# Editing a nanobody against an MgtE domain protein

A tryptophan in a loop is the only aromatic residue at this site, amid leucines and acidic side chains. The target is a Brachyspira protein containing the N-terminal domain of the magnesium transporter MgtE.

Target sequence: MLKELLLPEIEDLIEQNQWEDISEILSLWQEAETADLITSIKKNEDKINIFKTLPKEYSIKVFPELVSIDQEHIIESMTDDEKKRIT

Starting nanobody: QVQLVESGGGLVQAGGSLRLSCAASERLSSILIMGWFRQAPGKEREFVAAISRRRDRTDYADSVKGRFTISRDNNKNTISLQMNSLKPEDTAVYYCAALGRSTPSISDEDSYHWGQGTQVTVSS

Predicted starting complex, target first:
Amino acid sequence: MLKELLLPEIEDLIEQNQWEDISEILSLWQEAETADLITSIKKNEDKINIFKTLPKEYSIKVFPELVSIDQEHIIESMTDDEKKRIT
Amino acid sequence: QVQLVESGGGLVQAGGSLRLSCAASERLSSILIMGWFRQAPGKEREFVAAISRRRDRTDYADSVKGRFTISRDNNKNTISLQMNSLKPEDTAVYYCAALGRSTPSISDEDSYHWGQGTQVTVSS
């Protein structure tokens, strides 16, 4: 299936630090699909970078779709002001 | 908008070969993955092969593994499907498909970009 090659394609963009490209790709998807992709990323640093690069209104909708451990790691990386935006 | 145009279909004897091509529109930088599907009369559309834009990672359906080879041309705007050792059961309309940056759902294959198809007929 075409979608099975998608994670490797995103991982290549991560290796090249193409964060804006990743954000443009992901922000068109349904929020649950983006959350599932973030689950599949191995490094917590990369999960955090992807999430913080998403458009803010979109990321607010993605956050509740994340698994609990990823939510915890992302919250731990945030300032108090950033945390207030995620309810 | 991405437009996909297939070519190379035709009639061939069993055991023969064909090479299909698919050209994408000038917005190829927006393409992440391209591939081939096929649909025989009265059957559901089935996956054949896929290739990624970066590093040319490939995937194949079990039914075509070892006989078909997907590749990308140097300009990265065109993919090809080399079909060897063709069998009558390979008879189908072959569709080019692309998953791009503008694809609104990766779970819904209908939302992918689709070509109009090219007929491949393998006679016994």
């Amino acid at each position: 299936m075409l979608k099975e090659l998608l994670l490797p394609e995103i991982e290549d963009l991560i290796e090249q630090n193409q964060w804006e490209d990743i954000s443009e790709i992901l922000s068109l998807w349904q929020e649950a699909e983006t959350a599932d992709l973030i689950t599949s990323i191995k490094k917590n640093e990369d999960k955090i970078n992807i999430f913080k690069t998403l458009p803010k209104e979109y990321s607010i909708k993605v956050f509740p779709e994340l698994v609990s451990i990823d939510q915890e790691h992302i919250i731990e990386s945030m300032t108090d002001d950033e945390k207030k935006r995620i309810t | 908008q991405v437009q996909l145009v297939e070519s190379g279909g035709g009639l061939v004897q069993a055991g023969g070969s064909l090479r299909l091509s698919c050209a994408a529109s000038e917005r190829l930088s927006s393409i992440l993955i391209m591939g081939w599907f096929r649909q025989a009369p009265g059957k559901e559309r089935e996956f054949v092969a896929a290739i990624s834009r970066r590093r040319d990672r490939t995937d194949y359906a079990d039914s075509v593994k070892g006989r078909f080879t997907i590749s990308r041309d140097n300009n990265k705007n065109t993919i090809s499907l080399q079909m060897n050792s063709l069998k009558p059961e390979d008879t189908a309309v072959y569709y080019c498909a692309a998953l791009g940056r503008s694809t609104p759902s990766i779970s819904d294959e209908d939302s992918y970009h689709w070509g109009q198809g090219t007929q491949v007929t393998v006679s016994s």

Every structure and outcome here is computed, and none has been measured. Numbering is sequential along each chain, without an antibody scheme.

Initially, the binder's Ile33, Phe37, Phe47 and Tyr112 gather around target Leu2, CDR2 faces Glu9 and Asp12, and CDR3 reaches Ile25, Trp29 and Glu33. Each mutant is built on and compared with the running best, beginning with this design.

## R53G

Q: Is R53G beneficial, detrimental or neutral?

A: Predicted to be beneficial, and it joins the running best. In CDR2, arginine and glycine alike only graze target Glu9, while binder Arg54 loses its packing on target Asp12. The contacts do not explain the gain.

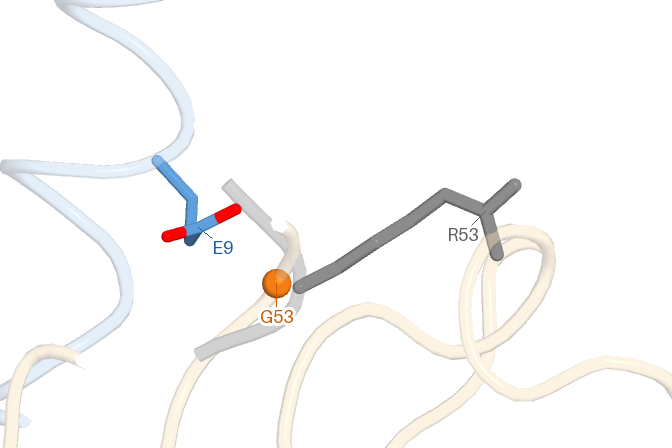
R53G near target Glu9, with the old side chain gray, the new one orange and target residues blue. Throughout, dashed lines are the polar contacts of just the one model drawn; the description keeps to bonds found in a majority of the models.

## D59H

Q: Does D59H improve binding, or is it a liability?

A: Neither, in the prediction, so Asp59 stays. This CDR2 aspartate rests against target Leu5, and histidine adds contact with Glu4. Removing a negative charge near a glutamate brings no evident benefit.

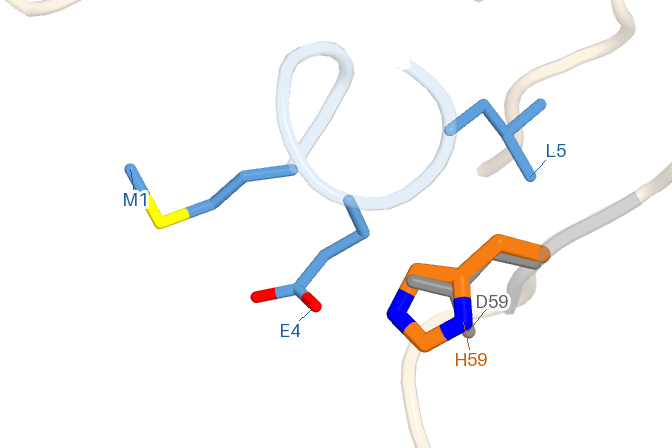
D59H beside target Met1, Glu4 and Leu5.

## I106P

Q: True or false: I106P would cost the binder some binding.

A: False; it is predicted to gain, and the edit is kept. Proline retains this CDR3 position's packing on target Leu6, Trp29 and Glu33, though a backbone hydrogen bond to Glu33 disappears. Binder Leu99 and Glu109 now meet target Leu2 and Met1, respectively. Proline may hold the loop in a helpful shape.

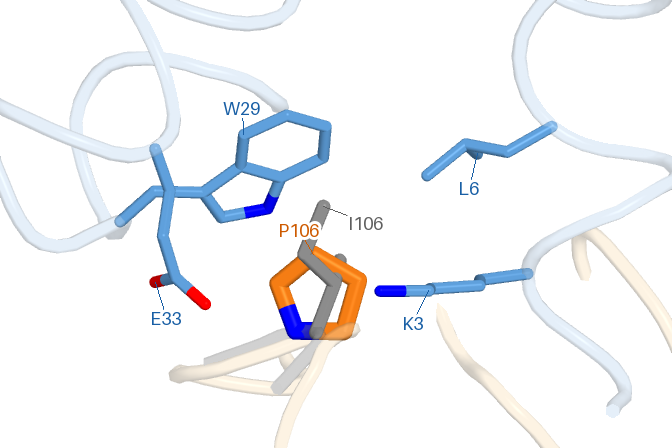
I106P among target Lys3, Leu6, Trp29 and Glu33.

## Y112F

Q: Which label fits Y112F: beneficial, detrimental or neutral?

A: Neutral, as modelled, so Tyr112 stays. Either CDR3 ring lies against target Leu2, suggesting that the hydroxyl is dispensable. Elsewhere, some contacts form and others break.

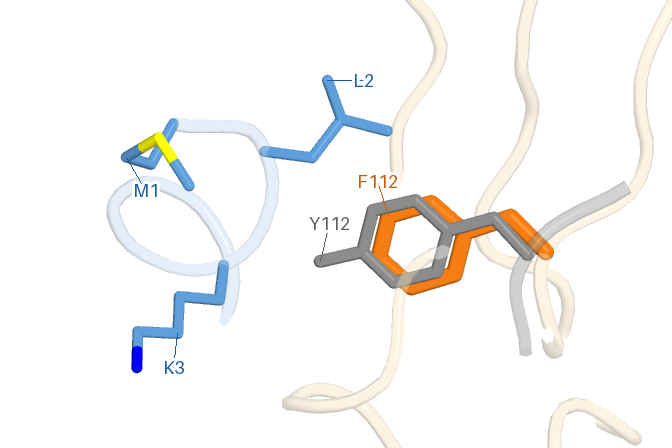
Y112F beside target Met1, Leu2 and Lys3.

## P106L

Q: Is P106L an improvement or a liability?

A: A large predicted liability, so Pro106 stays. Leucine touches the same target Leu6, Trp29 and Glu33 and restores the backbone hydrogen bond, while binder Leu99 leaves target Leu2. These small shifts hardly explain the drop.

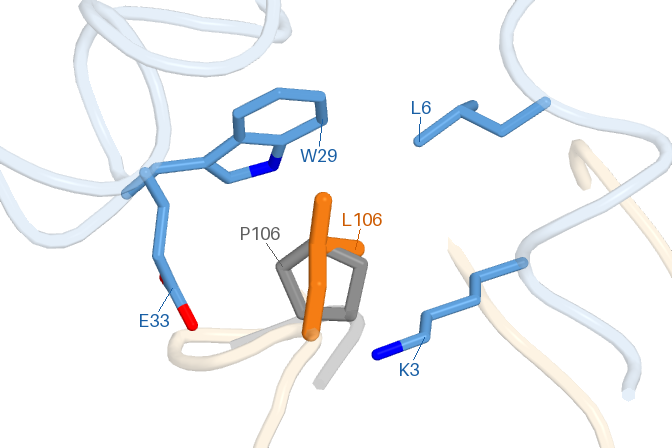
P106L among target Lys3, Leu6, Trp29 and Glu33.

## P106Q

Q: True or false: P106Q would weaken binding.

A: True; the predicted loss is large, and the edit is dropped. Proline sits against target Leu6, Trp29 and Glu33, but the glutamine mutant cannot be placed reliably, leaving its contacts unknown. A polar amide may suit this largely hydrophobic patch poorly.

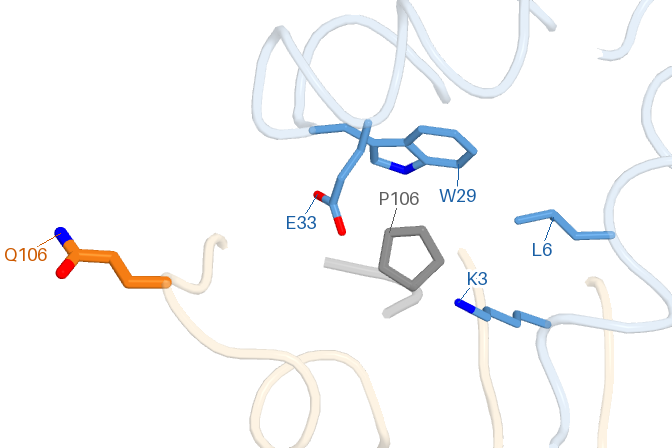
P106Q laid onto the earlier design's pose, near target Lys3, Leu6, Trp29 and Glu33.

## R55N

Q: Would you call R55N beneficial, detrimental or neutral?

A: Neutral in the prediction, so Arg55 remains. The CDR2 arginine packs against target Asp12 and forms a salt bridge with it. Asparagine instead hydrogen-bonds to Glu9 and Asp12, apparently a fair exchange.

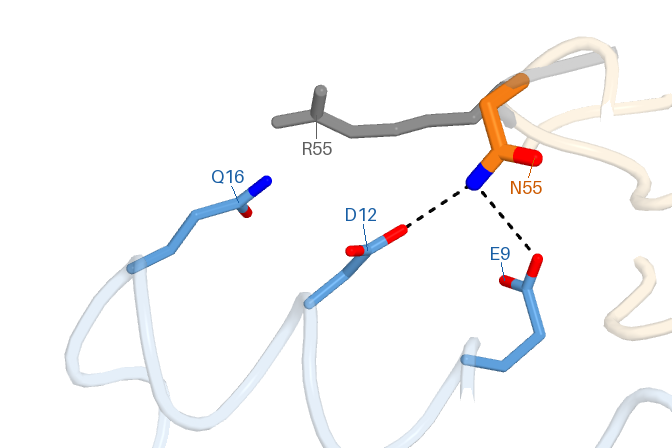
R55N near target Glu9, Asp12 and Gln16.

## T103V

Q: Does T103V help binding or hinder it?

A: Neither is predicted, and Thr103 stays. The CDR3 threonine only brushes target Trp29, and the similarly sized valine brushes Leu28 and Trp29. Such light contact probably leaves little to gain from extra hydrophobicity.

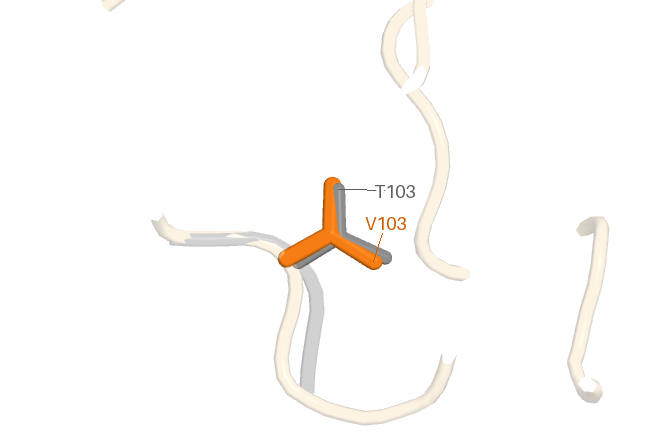
T103V, with no target residue close enough to be drawn.

## R101G

Q: True or false: R101G would give up some binding.

A: True, binding is predicted to fall, so Arg101 stays. This CDR3 arginine lies against target Ile25, whereas glycine only skims Ile25, Leu28 and Trp29. Other contacts rearrange, and binder Arg57 loses its salt bridge to target Glu9. Arginine's long hydrocarbon stem probably supplies useful packing.

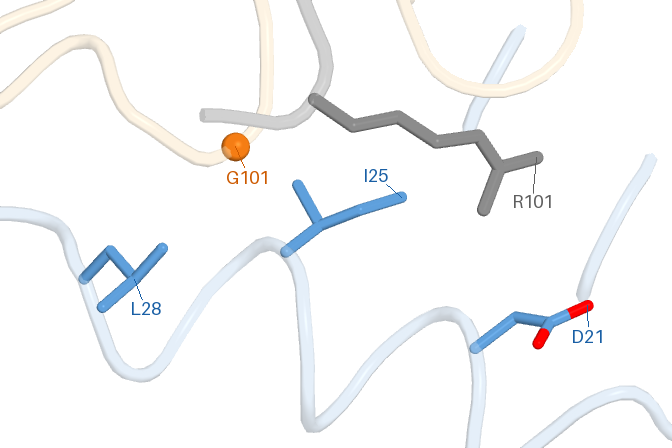
R101G near target Asp21, Ile25 and Leu28.

## Y112H

Q: Is Y112H beneficial, detrimental or neutral?

A: Strongly detrimental in the prediction, and it is discarded. The binder adopts a different pose, with histidine against target Glu24, Ile25 and Leu28, whereas tyrosine meets Leu2. Since phenylalanine is tolerated, Leu2 seems to favor a larger, less polar ring than histidine's.

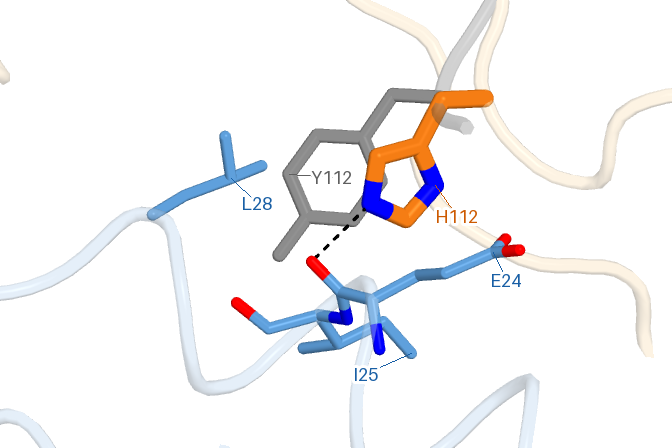
Y112H near target Glu24, Ile25 and Leu28, with the old binder laid onto the new pose.

## R101V

Q: Does R101V improve binding, or is it a liability?

A: It is a predicted liability, so arginine stays. Packing on target Ile25 gives way to glancing contact with Ile25 and Leu28, and binder Arg54 loses a hydrogen bond to target Gln16. Like glycine, valine probably lacks the reach; it also lacks a charge to complement nearby target Asp21.

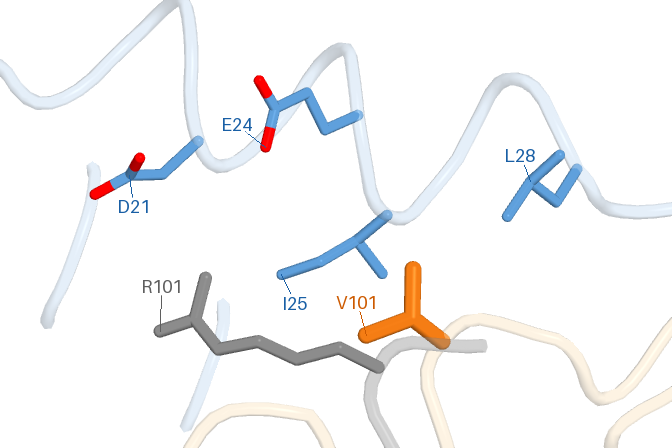
R101V near target Asp21, Glu24, Ile25 and Leu28.

## A50R

Q: True or false: A50R would cost binding.

A: True, with a large predicted loss, so Ala50 stays. This CDR2 alanine lightly touches target Leu2 and Leu5. Arginine presses on Leu2, but binder Phe37 leaves Leu2, Phe47 leaves target Met1, and Arg57 loses its salt bridge to target Glu9. A bulky, charged side chain likely disrupts this hydrophobic cluster.

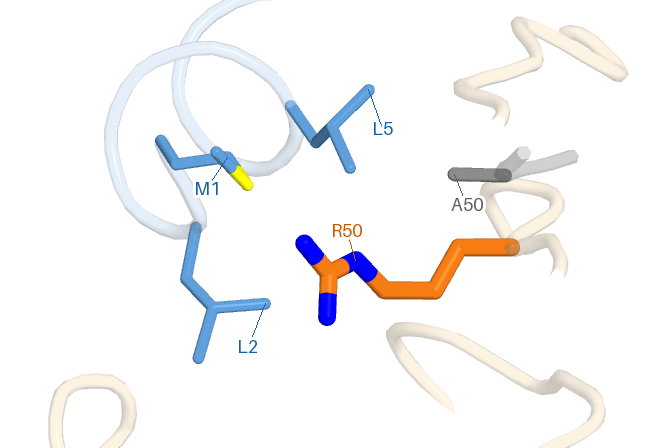
A50R beside target Met1, Leu2 and Leu5.

## I51F

Q: Which label fits I51F: beneficial, detrimental or neutral?

A: Detrimental, as computed, so it is not kept. Both side chains at this CDR2 position hardly touch target Leu5, and binder Ala50 and Ser52 actually gain packing on it. The contacts leave the loss unexplained.

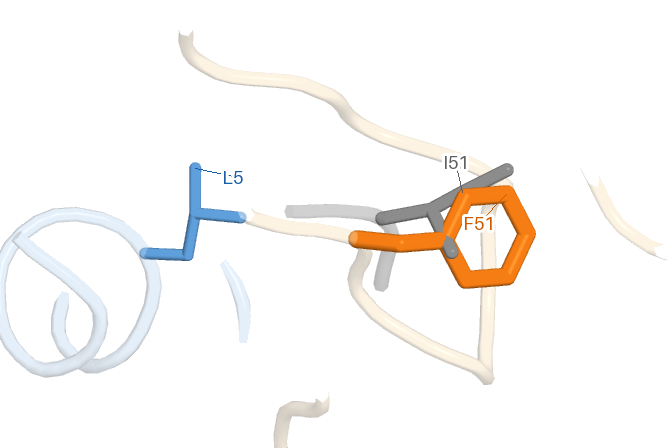
I51F near target Leu5.

## E109Q

Q: Is E109Q an improvement or a liability?

A: Neither, as modelled, so Glu109 stays. Glutamate and glutamine at this CDR3 position both rest on target Met1, although binder Leu99 loses contact with target Leu2. The charge seems to matter little.

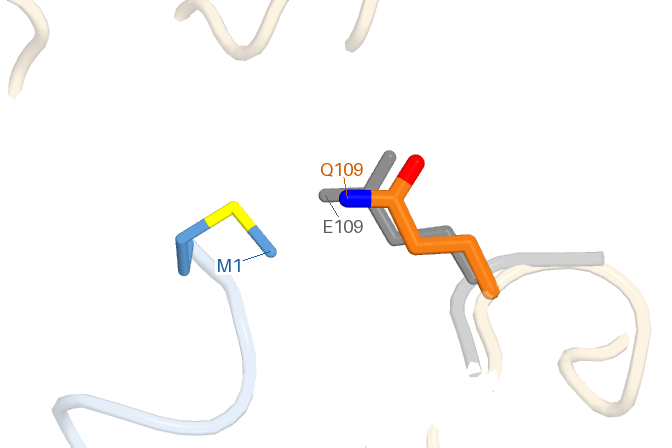
E109Q beside target Met1.

## P106Y

Q: True or false: P106Y would sacrifice binding.

A: False; binding is predicted to be retained, though without a gain, so proline stays. Tyrosine keeps target Leu6, Trp29 and Glu33, adds Lys3 and hydrogen-bonds to the Glu33 backbone. These additions may offset binder Leu99 and Glu109 losing their contacts. Evidently there is room for a large ring.

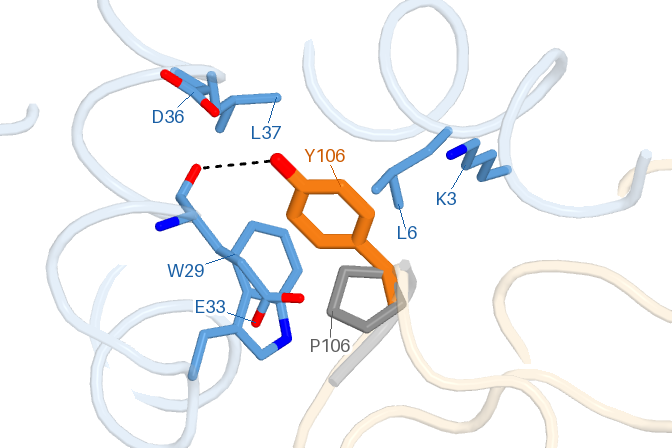
P106Y among target Lys3, Leu6, Trp29, Glu33, Asp36 and Leu37.

## S107T

Q: Is S107T beneficial, detrimental or neutral?

A: Predicted to be beneficial, and it joins the running best. In CDR3, threonine preserves serine's side-chain hydrogen bond to target Glu33 but not its backbone one, and binder Asp59 leaves target Leu5. The contacts show no clear cause, though threonine's branching might steady the loop.

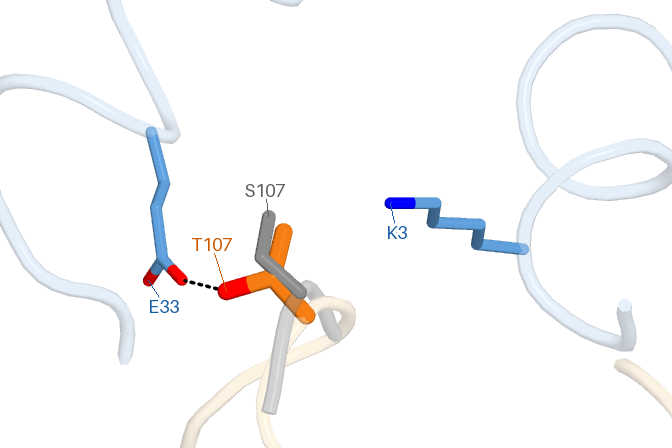
S107T beside target Lys3 and Glu33.

## I51Q+S52G+G100L

Q: Does I51Q+S52G+G100L improve binding, or is it a liability?

A: It improves predicted binding, and all three edits are kept. In CDR2, Gln51 grazes target Leu5 as isoleucine does, while Gly52 gives up serine's packing and hydrogen bond with target Glu9. Position 100 in CDR3 has no lasting target contact either way.

The backbone of binder Gly53 now hydrogen-bonds to Glu9, Asp59 regains Leu5, and Thr107 packs on target Glu33. Binder Arg54 loses hydrogen bonds to target Gln16 and Gln18, and Arg55 its packing on Asp12. No single edit can be credited.

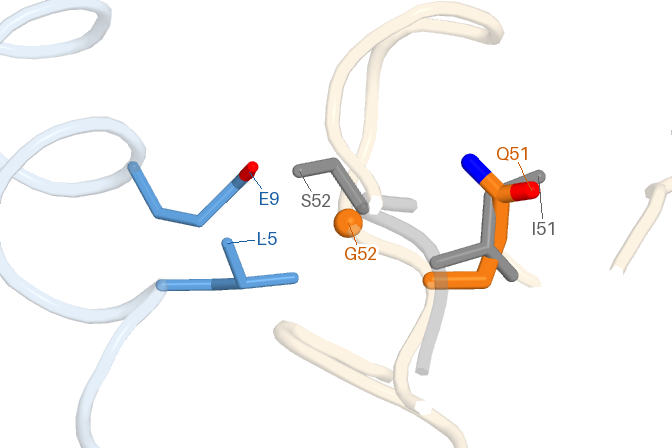
S52G and I51Q near target Leu5 and Glu9.

## R53G+I106P+S107T+I51Q+S52G+G100L

This combination is the overall best, predicted to bind far better than the start, with a confidently modelled interface.

Final nanobody: QVQLVESGGGLVQAGGSLRLSCAASERLSSILIMGWFRQAPGKEREFVAAQGGRRDRTDYADSVKGRFTISRDNNKNTISLQMNSLKPEDTAVYYCAALLRSTPSPTDEDSYHWGQGTQVTVSS

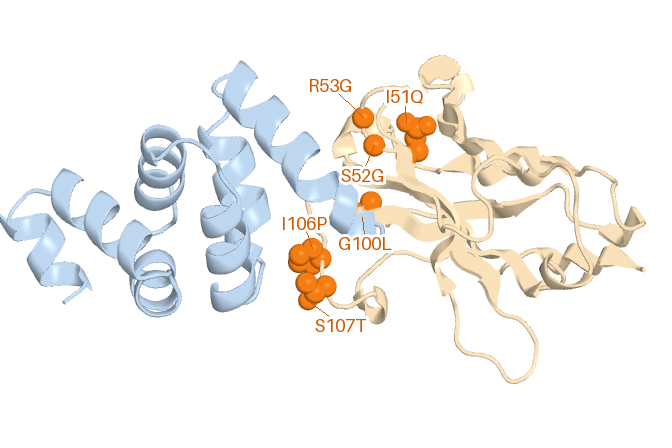
The final complex, with the target pale blue, the binder pale orange and the changed side chains as orange spheres.

## What this target wants from a binder

The predictions favor hydrophobic cover for target Met1, Leu2, Leu5 and Leu6, supplied by binder Ile33, Phe37, Phe47, Leu99, a small Ala50, and tyrosine or phenylalanine at 112. Against target Leu6, Trp29 and Glu33, they favor proline at binder position 106, with tyrosine comparable.

The target's acids are met by positive charges and hydrogen-bond donors. Binder Arg57 pairs with Glu9 and Asp12, the Gly53 backbone with Glu9, and Ser105 and Thr107 with Glu33. Binder Arg101 pairs with Asp21 and is long enough to pack on Ile25.

The predictions argue most strongly against arginine at binder position 50, leucine or glutamine at 106, and histidine at 112. They also disfavor phenylalanine at 51 and short, uncharged residues at 101.